The target, the diatom large ribosomal subunit protein uL29c: MSLPQFTDILSLSNVEISKAIIETETKLFNLRFKKATRQNLKSHEIKYAKRELAHLKTLLTLRLENAEQPE

The starting antibody Fv: VH: QVQLVQSGAEVKKPGASVKVSCKASGYNVFKSQISWVRQAPGQGIEWMGWILSVFGTNNYAQKVQGRVTMTTDRSTSTAYMDLRSLRSDDTAVYYCARRYVLAGDDGGGRSGLDVWGQGTTVTVSS VL: DVVMTQSPLSLPVTLGQPASISCRSSQSVKFLSFIIGLNWFQQRPGQSPRRLIYKVSNRDSGVPDRFSGSGSGTDFTLKISRVEAEDVGFYYCMQTLYRRHTFGGGTKVEIK

This is the structural model for those sequences.
């Protein structure tokens, strides 16, 4: 099972992005737990979850910066 | 108002390259994801790829991977799609469309491919 | 890549009657508990495409309320409650959950 690249985050509100960050962090914790307990885990799942978390956080930061300096 | 205006029609021979431009007015192209799609005569819409300048990332459809390059020029607010090694089945109308990245405060409802260019006809014939 | 399969390919309808277009994805287009990357587009003859629906069921600005979207998982539906003459054209579903976006094959709506 592979994790998708999350491009549809652009349609999320800031509240929805915050929720998605929390849920992705939870997912990442569960994947790391599986690795630590030697459960079935594909190596790419952690990498993809990390990448999606970074995109969510960056988008939220950019939106907050844009609101503080509107053009 | 926000607009995407594309370059004019092109006629090319097989093996040549084409570079279609997409100029944004009313906002800077850097602040959005720009998607490129095409539509062959009498056919459906085919996604070619997107570029997201804010993250410095892009992604291309498998069918055109290796033959396409998508770029933006922040200073002119213009996106480009360069398709190389043209074949007759590349004959199509090419569209750019934007997804506005920084519109989060309105609940995200205006995101997605909400502004489209007028289309650029590319004809590949021998 | 995710294959988006639409049915029917052609949909002749009588003015004022309902129309229904189906879209099935080869994989789930849902991420986490609430994120679904499924959109619907309309293309009138000779025009650029126009977004109708995003996130399964949200109408875009200026889209009449006779258009509605529904579905979950891999099965999605666009409905037009009462077809009008201006609704003639092609309709496409599109998934944007995966990095490589994919369109359905399209459905031609025409008045018979």
């Amino acid at each position: 099972m592979s994790l998708p690249q999350f491009t549809d985050i652009l349609s999320l509100s800031n509240v929805e992005i915050s929720k998605a960050i929390i849920e992705t962090e939870t997912k990442l914790f569960n994947l790391r737990f599986k690795k630590a307990t030697r459960q079935n885990l594909k190596s790419h799942e952690i990498k993809y979850a990390k990448r999606e978390l970074a995109h969510l956080k960056t988008l939220l930061t950019l939106r907050l910066e844009n609101a503080e300096q509107p053009e | 108002q926000v607009q995407l205006v594309q370059s004019g029609a092109e006629v090319k021979k097989p093996g040549a390259s084409v570079k279609v431009s997409c100029k944004a007015s009313g906002y800077n192209v850097f602040k959005s994801q720009i998607s490129w799609v095409r539509q062959a005569p009498g056919q459906g819409i085919e996604w070619m790829g997107w570029i997201l300048s804010v993250f410095g990332t892009n992604n291309y459809a498998q069918k055109v991977q290796g033959r396409v390059t998508m770029t933006t020029d922040r200073s002119t607010s213009t996106a480009y799609m360069d398709l190389r090694s043209l074949r007759s089945d590349d004959t199509a109308v090419y569209y750019c469309a934007r997804r506005y990245v920084l519109a989060g405060d309105d609940g995200g409802g205006r995101s997605g491919l909400d502004v489209w260019g007028q289309g650029t006809t590319v004809t590949v014939s021998s | 890549d995710v294959v988006m399969t639409q049915s029917p390919l052609s949909l002749p309808v009588t003015l004022g009657q309902p129309a229904s277009i189906s879209c099935r994805s080869s994989q789930s287009v849902k991420f986490l508990s609430f994120i679904i990357g499924l959109n619907w587009f309309q293309q009138r003859p000779g025009q650029s495409p126009r977004r109708l629906i995003y996130k399964v069921s949200n109408r875009d600005s200026g889209v009449p309320d006779r258009f509605s979207g529904s579905g979950s998982g891999t099965d999605f539906t666009l409905k037009i409650s009462r077809v009008e003459a201006e609704d003639v054209g092609f309709y496409y579903c599109m998934q944007t959950l995966y990095r490589r976006h994919t369109f359905g094959g399209g459905t031609k709506v025409e008045i018979k």

The site was largely helical. On the target, a short loop from Ser11 to Ser13 lay among hydrophobic residues such as Leu10 and Leu62 and polar ones such as Glu23, Arg63 and Asn66. All structures and binding outcomes here were computed, and none was measured. Residues are numbered sequentially along each chain, and the template means the best design so far.

The starting antibody could not be placed reliably on the target, so no contacts could be assigned before the first mutations, heavy-chain Leu52 to Ile and Arg110 to Tyr. Predicted affinity was higher, and this mutant became the template. Ile52 lay against target Leu10, and Tyr110 against target Ser11, Leu12, Ser13 and Arg63. Either packing may have helped, since the mutations came together.

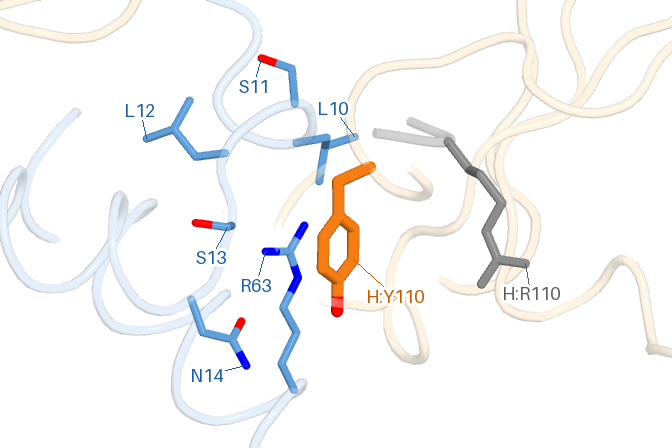
Heavy-chain Arg110 to Tyr beside target Leu10 to Asn14 and Arg63, with the old side chain gray, the new one orange and the target blue. In every panel, a dashed line is a polar contact in that particular model; only those that persist from model to model count as bonds in the text.

Light-chain Thr96 to His changed a CDR-L3 residue that had grazed target Asp8 and Ser11. It was predicted to strengthen binding and was kept. The imidazole made a hydrogen bond to Ser11, probably helped by its longer reach. Heavy-chain Trp50 also met target Thr7, although some contacts disappeared, including a salt bridge from heavy-chain Arg99 to target Asp8.

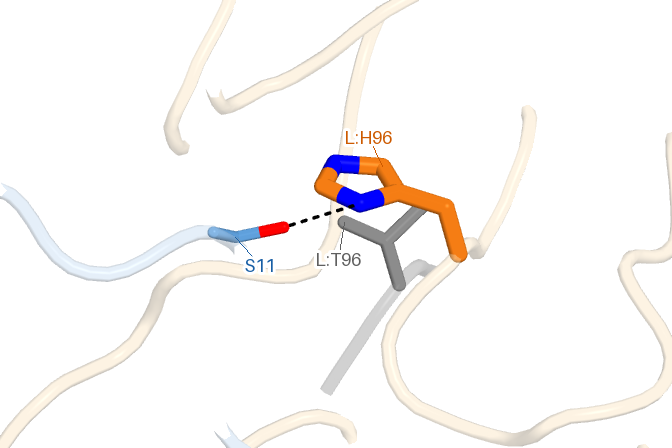
Light-chain Thr96 to His beside target Ser11.

Heavy-chain Arg99 to His and Leu102 to Met both altered CDR-H3. Arg99 had touched target Leu10 and hydrogen-bonded to Ser11, while Leu102 had rested on target Leu62 and Asn66, bonding to the latter through its backbone. Predicted affinity was much lower, and the template stayed. No reliable binding mode remained. Histidine may have lacked arginine's reach, though methionine could also have contributed.

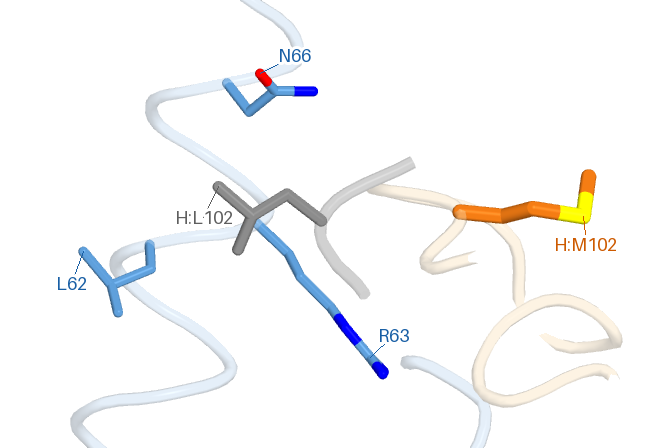
Heavy-chain Leu102 to Met, laid onto the template's pose, with target Leu62, Arg63 and Asn66.

Heavy-chain Ser111 to Leu replaced a CDR-H3 residue in faint contact with target Ser11. This mutation alone was predicted to weaken binding greatly and was discarded. The antibody's placement became uncertain. So faint a contact hardly explained the result, but leucine may have been too bulky for the loop's conformation.

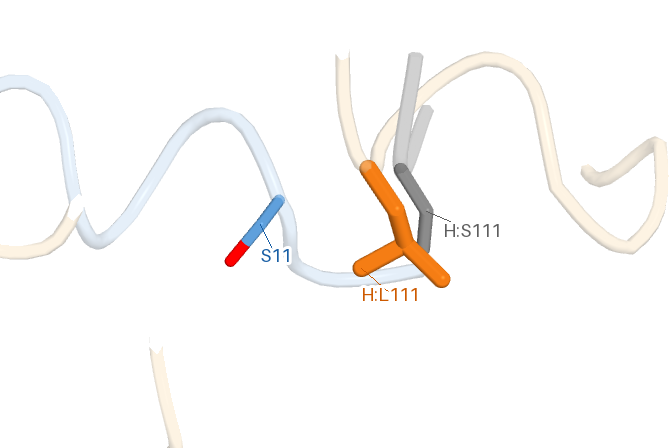
Heavy-chain Ser111 to Leu beside target Ser11.

Another mutant combined heavy-chain Trp50 to His and Leu102 to Gln with light-chain Leu32 to Lys. On the target, Trp50 had covered Thr7, Leu102 had met Leu62 and Asn66, and Leu32 had touched Ala20 and Glu23. Predicted affinity fell sharply, and none was retained. No convincing complex emerged. Each mutation made a packing residue more polar, a plausible cost that could not be apportioned.

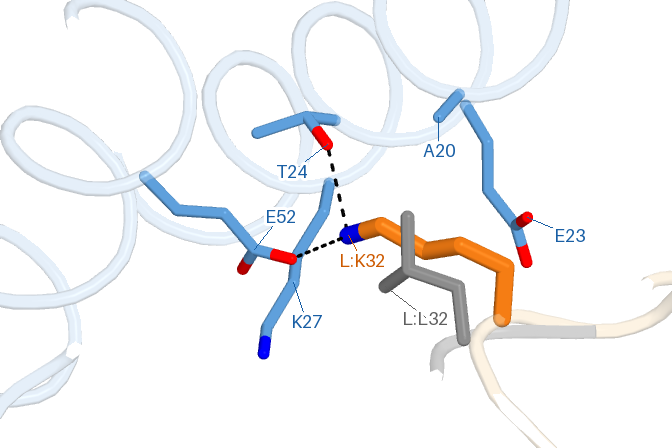
Light-chain Leu32 to Lys near target Ala20, Glu23, Lys27 and Glu52.

Heavy-chain Arg99 to Gly, Leu102 to Phe and Ser111 to Gly changed residues that had faced target Leu10, Ser11, Leu62 and Asn66. The set was predicted to weaken binding severely and was dropped. With no dependable pose, the cause was unclear: the glycines may have loosened CDR-H3, or phenylalanine may have fitted poorly.

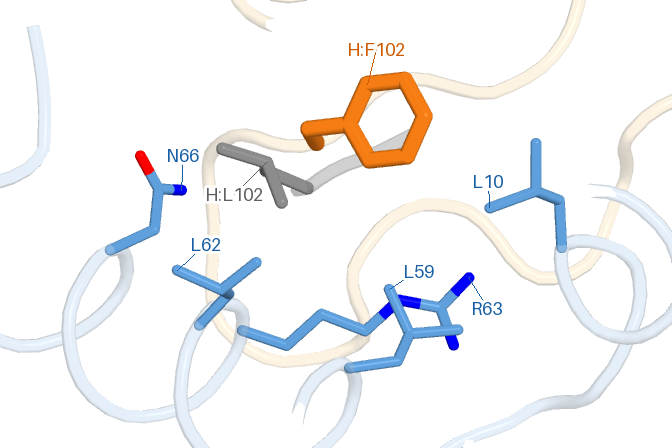
Heavy-chain Leu102 to Phe, laid onto the template's pose, near target Leu62, Arg63 and Asn66.

Heavy-chain Lys31 to His, Arg99 to Asp and Tyr110 to Ile followed. Lys31 had hydrogen-bonded to target Asn66 and the other two to target Ser11, with Tyr110 also covering Ser13 and Arg63. Predicted affinity was far lower, leaving the template unchanged. The complex was again poorly defined. Shortening position 99 and reversing its charge was one possible cause.

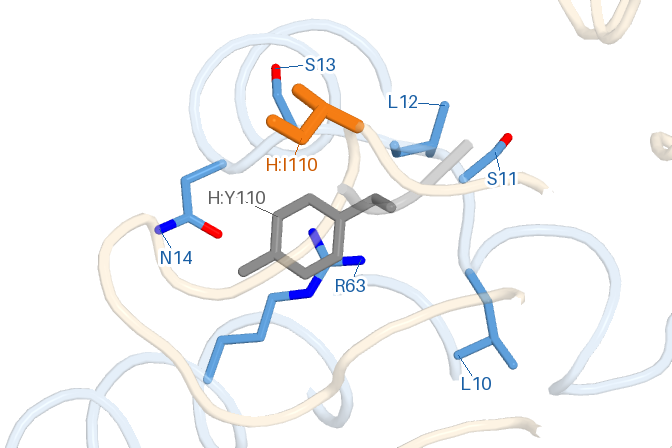
Heavy-chain Tyr110 to Ile near target Ser11, Ser13 and Arg63.

Heavy-chain Asn28 to Thr, Val54 to Ile and Tyr110 to Arg came together. Asn28 had brushed target Glu71, Val54 had no stable partner, and Tyr110 had lain across target Ser11, Ser13 and Arg63. Predicted affinity was essentially unchanged, so the template stood. Arg110 kept the backbone bond to Ser11 and hydrogen-bonded to target Asn14, perhaps offsetting repulsion from Arg63. Tyrosine thus appeared dispensable in this setting.

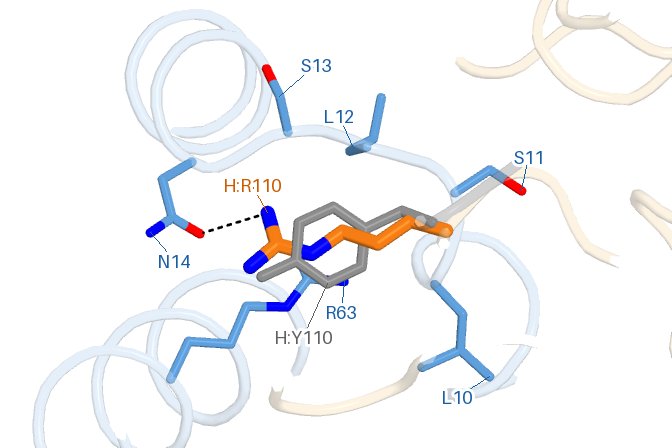
Heavy-chain Tyr110 to Arg near target Ser11, Asn14 and Arg63.

Heavy-chain Ala103 to Gly was paired with light-chain Phe31 to Tyr. The alanine had skimmed target Asn66, and the CDR-L1 phenylalanine had covered target Ile9, Leu12 and Leu56. The pair was predicted to strengthen binding and was carried forward. Gly103 still only grazed Asn66, Tyr31 retained Ile9 and Leu12, and heavy-chain Leu102 now reached target Arg63. Glycine may have let its neighbor settle, although neither mutation was tested alone.

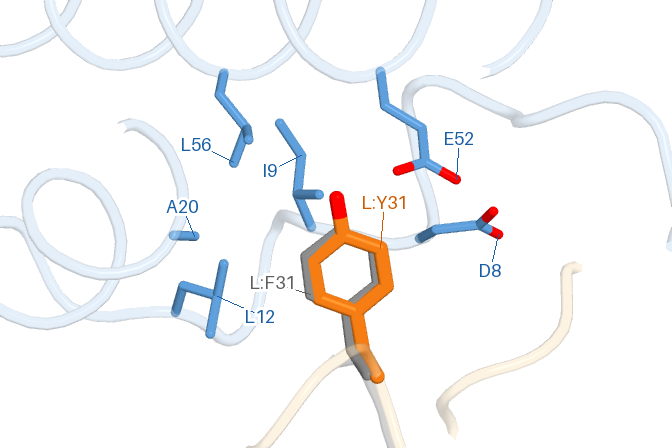
Light-chain Phe31 to Tyr among target Asp8, Ile9, Leu12 and Leu56.

Heavy-chain Tyr110 to Leu accompanied light-chain Tyr31 to Asp and Leu32 to His. On the target, Tyr110 had touched Ser11 and Arg63, Tyr31 had covered Ile9 and Leu12, and Leu32 had met Ala20 and Glu23. Predicted affinity dropped steeply, and the mutant was set aside. Leu110 kept the same partners and His32 hydrogen-bonded to target Glu52, but Asp31 lost the hydrophobic contacts and sat near that same glutamate. Lost packing and charge repulsion probably contributed.

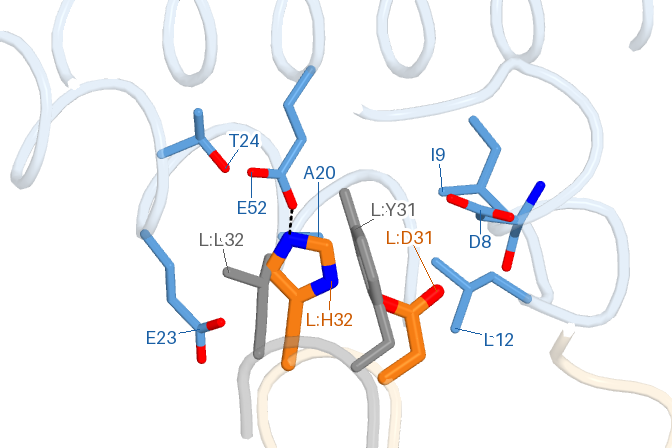
Light-chain Leu32 to His and Tyr31 to Asp near target Ile9, Leu12, Ala20 and Glu52.

Heavy-chain Asn28 to Ser, Tyr100 to Lys and Gly104 to Thr replaced residues without persistent target contacts. Predicted affinity rose, and all three entered the template. Only Lys100 approached the target, brushing Arg63, but the unchanged heavy-chain Asp105 now lay against target Ser13 and Asn14 and hydrogen-bonded to the Asn14 backbone. The benefit was probably indirect, through a reshaped CDR-H3.

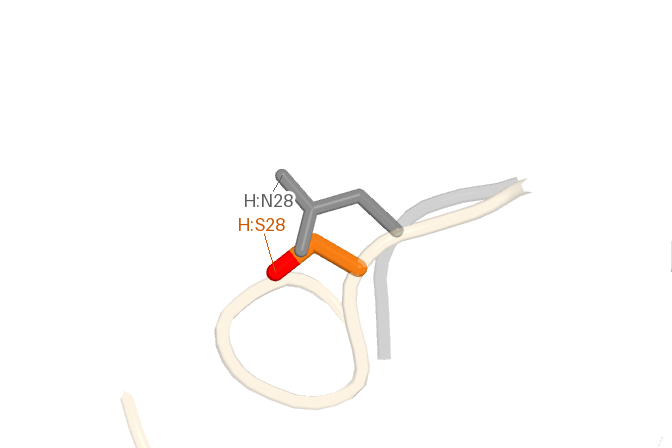
Heavy-chain Asn28 to Ser, with no target residue close enough to draw.

Light-chain Ile35 to Pro and Tyr98 to Glu also changed residues lacking steady target partners. Predicted binding was comparable, and neither was adopted. Neither new residue engaged the target, and shifts elsewhere may have cancelled out: light-chain Tyr31, for example, gained target Leu56 but lost Asp8.

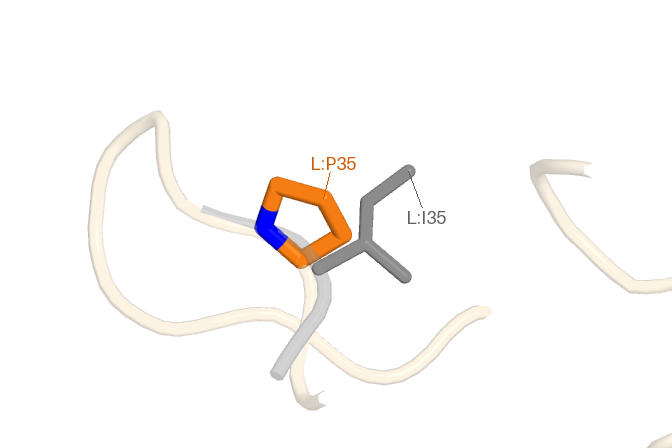
Light-chain Ile35 to Pro, with no target residue within drawing range.

Heavy-chain Asn58 to Thr was joined by light-chain Arg99 to Asn. The former residue had no lasting target contact, and the latter had leaned on target Gln5. Predicted affinity held level, and the template remained. Thr58 stayed unengaged, while Asn99 hydrogen-bonded to target Thr7, apparently an even exchange.

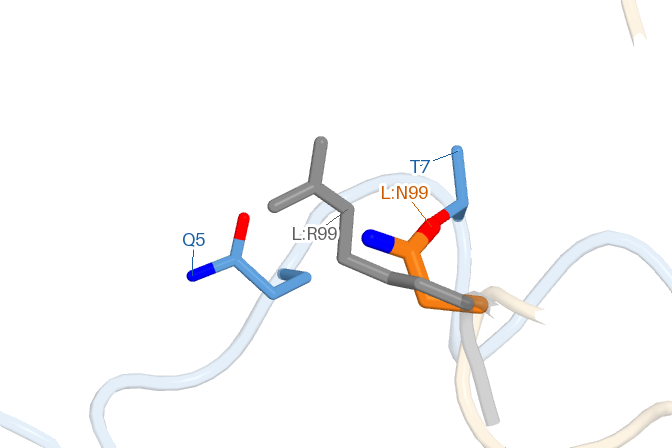
Light-chain Arg99 to Asn beside target Gln5 and Thr7.

Light-chain Arg99 to Leu altered that same neighbor of target Gln5 in isolation. It was predicted to leave binding about the same and was not kept. Leucine rested against target Gln5 and Thr7, suggesting that the position did not need a positive charge.

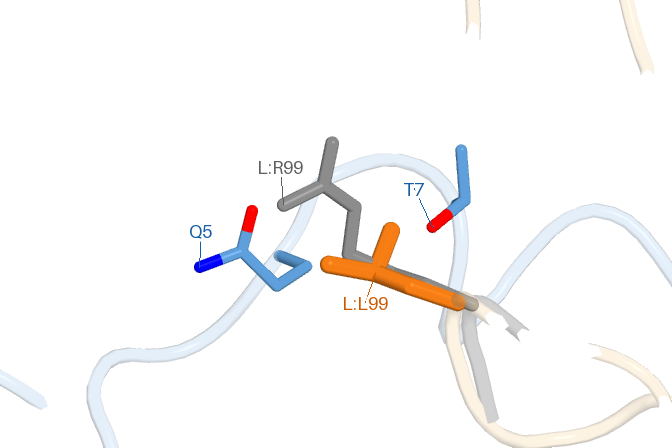
Light-chain Arg99 to Leu beside target Gln5 and Thr7.

Heavy-chain Asp105 to Gln replaced the residue lying against target Ser13 and Asn14. Predicted affinity was lower, so aspartate stayed. Glutamine preserved the Ser13 contact and the hydrogen bond to the Asn14 backbone but lost the packing against Asn14. The shorter, charged side chain probably suited this start of a helix, where exposed backbone amides often favor a carboxylate.

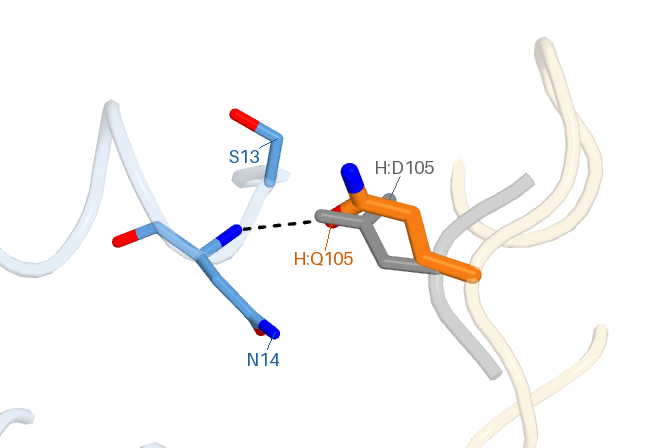
Heavy-chain Asp105 to Gln beside target Ser13 and Asn14.

Heavy-chain Phe55 to Tyr and Ser111 to Gln changed a CDR-H2 ring resting on target Phe6 and Leu62 and the serine near target Ser11. They were predicted to weaken binding and were rejected. Tyr55 kept the ring's contacts. Gln111 bonded to the Ser11 backbone, while heavy-chain Tyr110 and light-chain Lys55 lost their bonds to that residue, suggesting that glutamine had displaced existing partners.

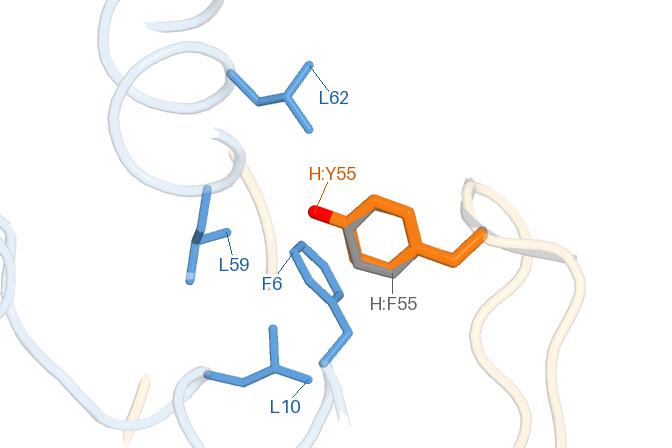
Heavy-chain Phe55 to Tyr among target Phe6, Leu10, Leu59 and Leu62.

The best design overall: VH: QVQLVQSGAEVKKPGASVKVSCKASGYSVFKSQISWVRQAPGQGIEWMGWIISVFGTNNYAQKVQGRVTMTTDRSTSTAYMDLRSLRSDDTAVYYCARRKVLGTDDGGGYSGLDVWGQGTTVTVSS VL: DVVMTQSPLSLPVTLGQPASISCRSSQSVKYLSFIIGLNWFQQRPGQSPRRLIYKVSNRDSGVPDRFSGSGSGTDFTLKISRVEAEDVGFYYCMQHLYRRHTFGGGTKVEIK

It carried heavy-chain Asn28 to Ser, Leu52 to Ile, Tyr100 to Lys, Ala103 to Gly, Gly104 to Thr and Arg110 to Tyr, with light-chain Phe31 to Tyr and Thr96 to His. Its predicted affinity was far higher than at the start, and its interface was modelled with moderate confidence.

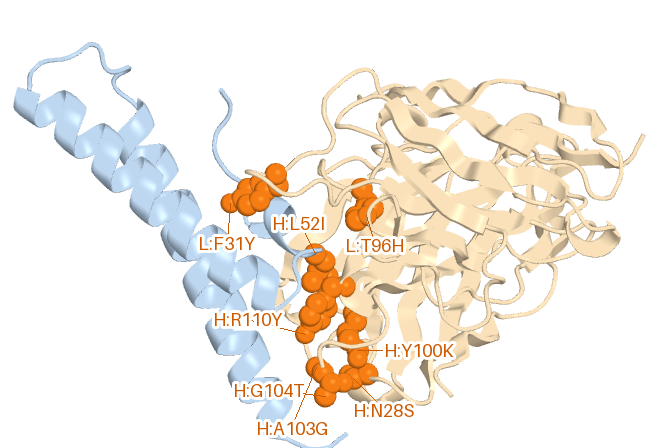
The final complex, with the target pale blue, the antibody pale orange and the mutated side chains as orange spheres.

The predictions favored a hydrogen-bond network around target Ser11, supplied by heavy-chain Arg99, the backbone of heavy-chain residue 110, and light-chain Lys55 and His96. Nearby, they preferred aspartate to glutamine at heavy-chain 105. Hydrophobic side chains flanked this polar center: heavy-chain Trp50, Phe55 and Leu102 against target Phe6, Thr7 and Leu62, and light-chain Tyr31, Leu32 and Phe34 against target Ile9, Leu12 and Ala20. Light-chain 99 tolerated charged, polar and aliphatic residues. The predictions argued against enlarging heavy-chain Ser111 and, from combined mutations only, against replacing heavy-chain Arg99 or Leu102 or putting an acid at light-chain 31, beside target Glu52.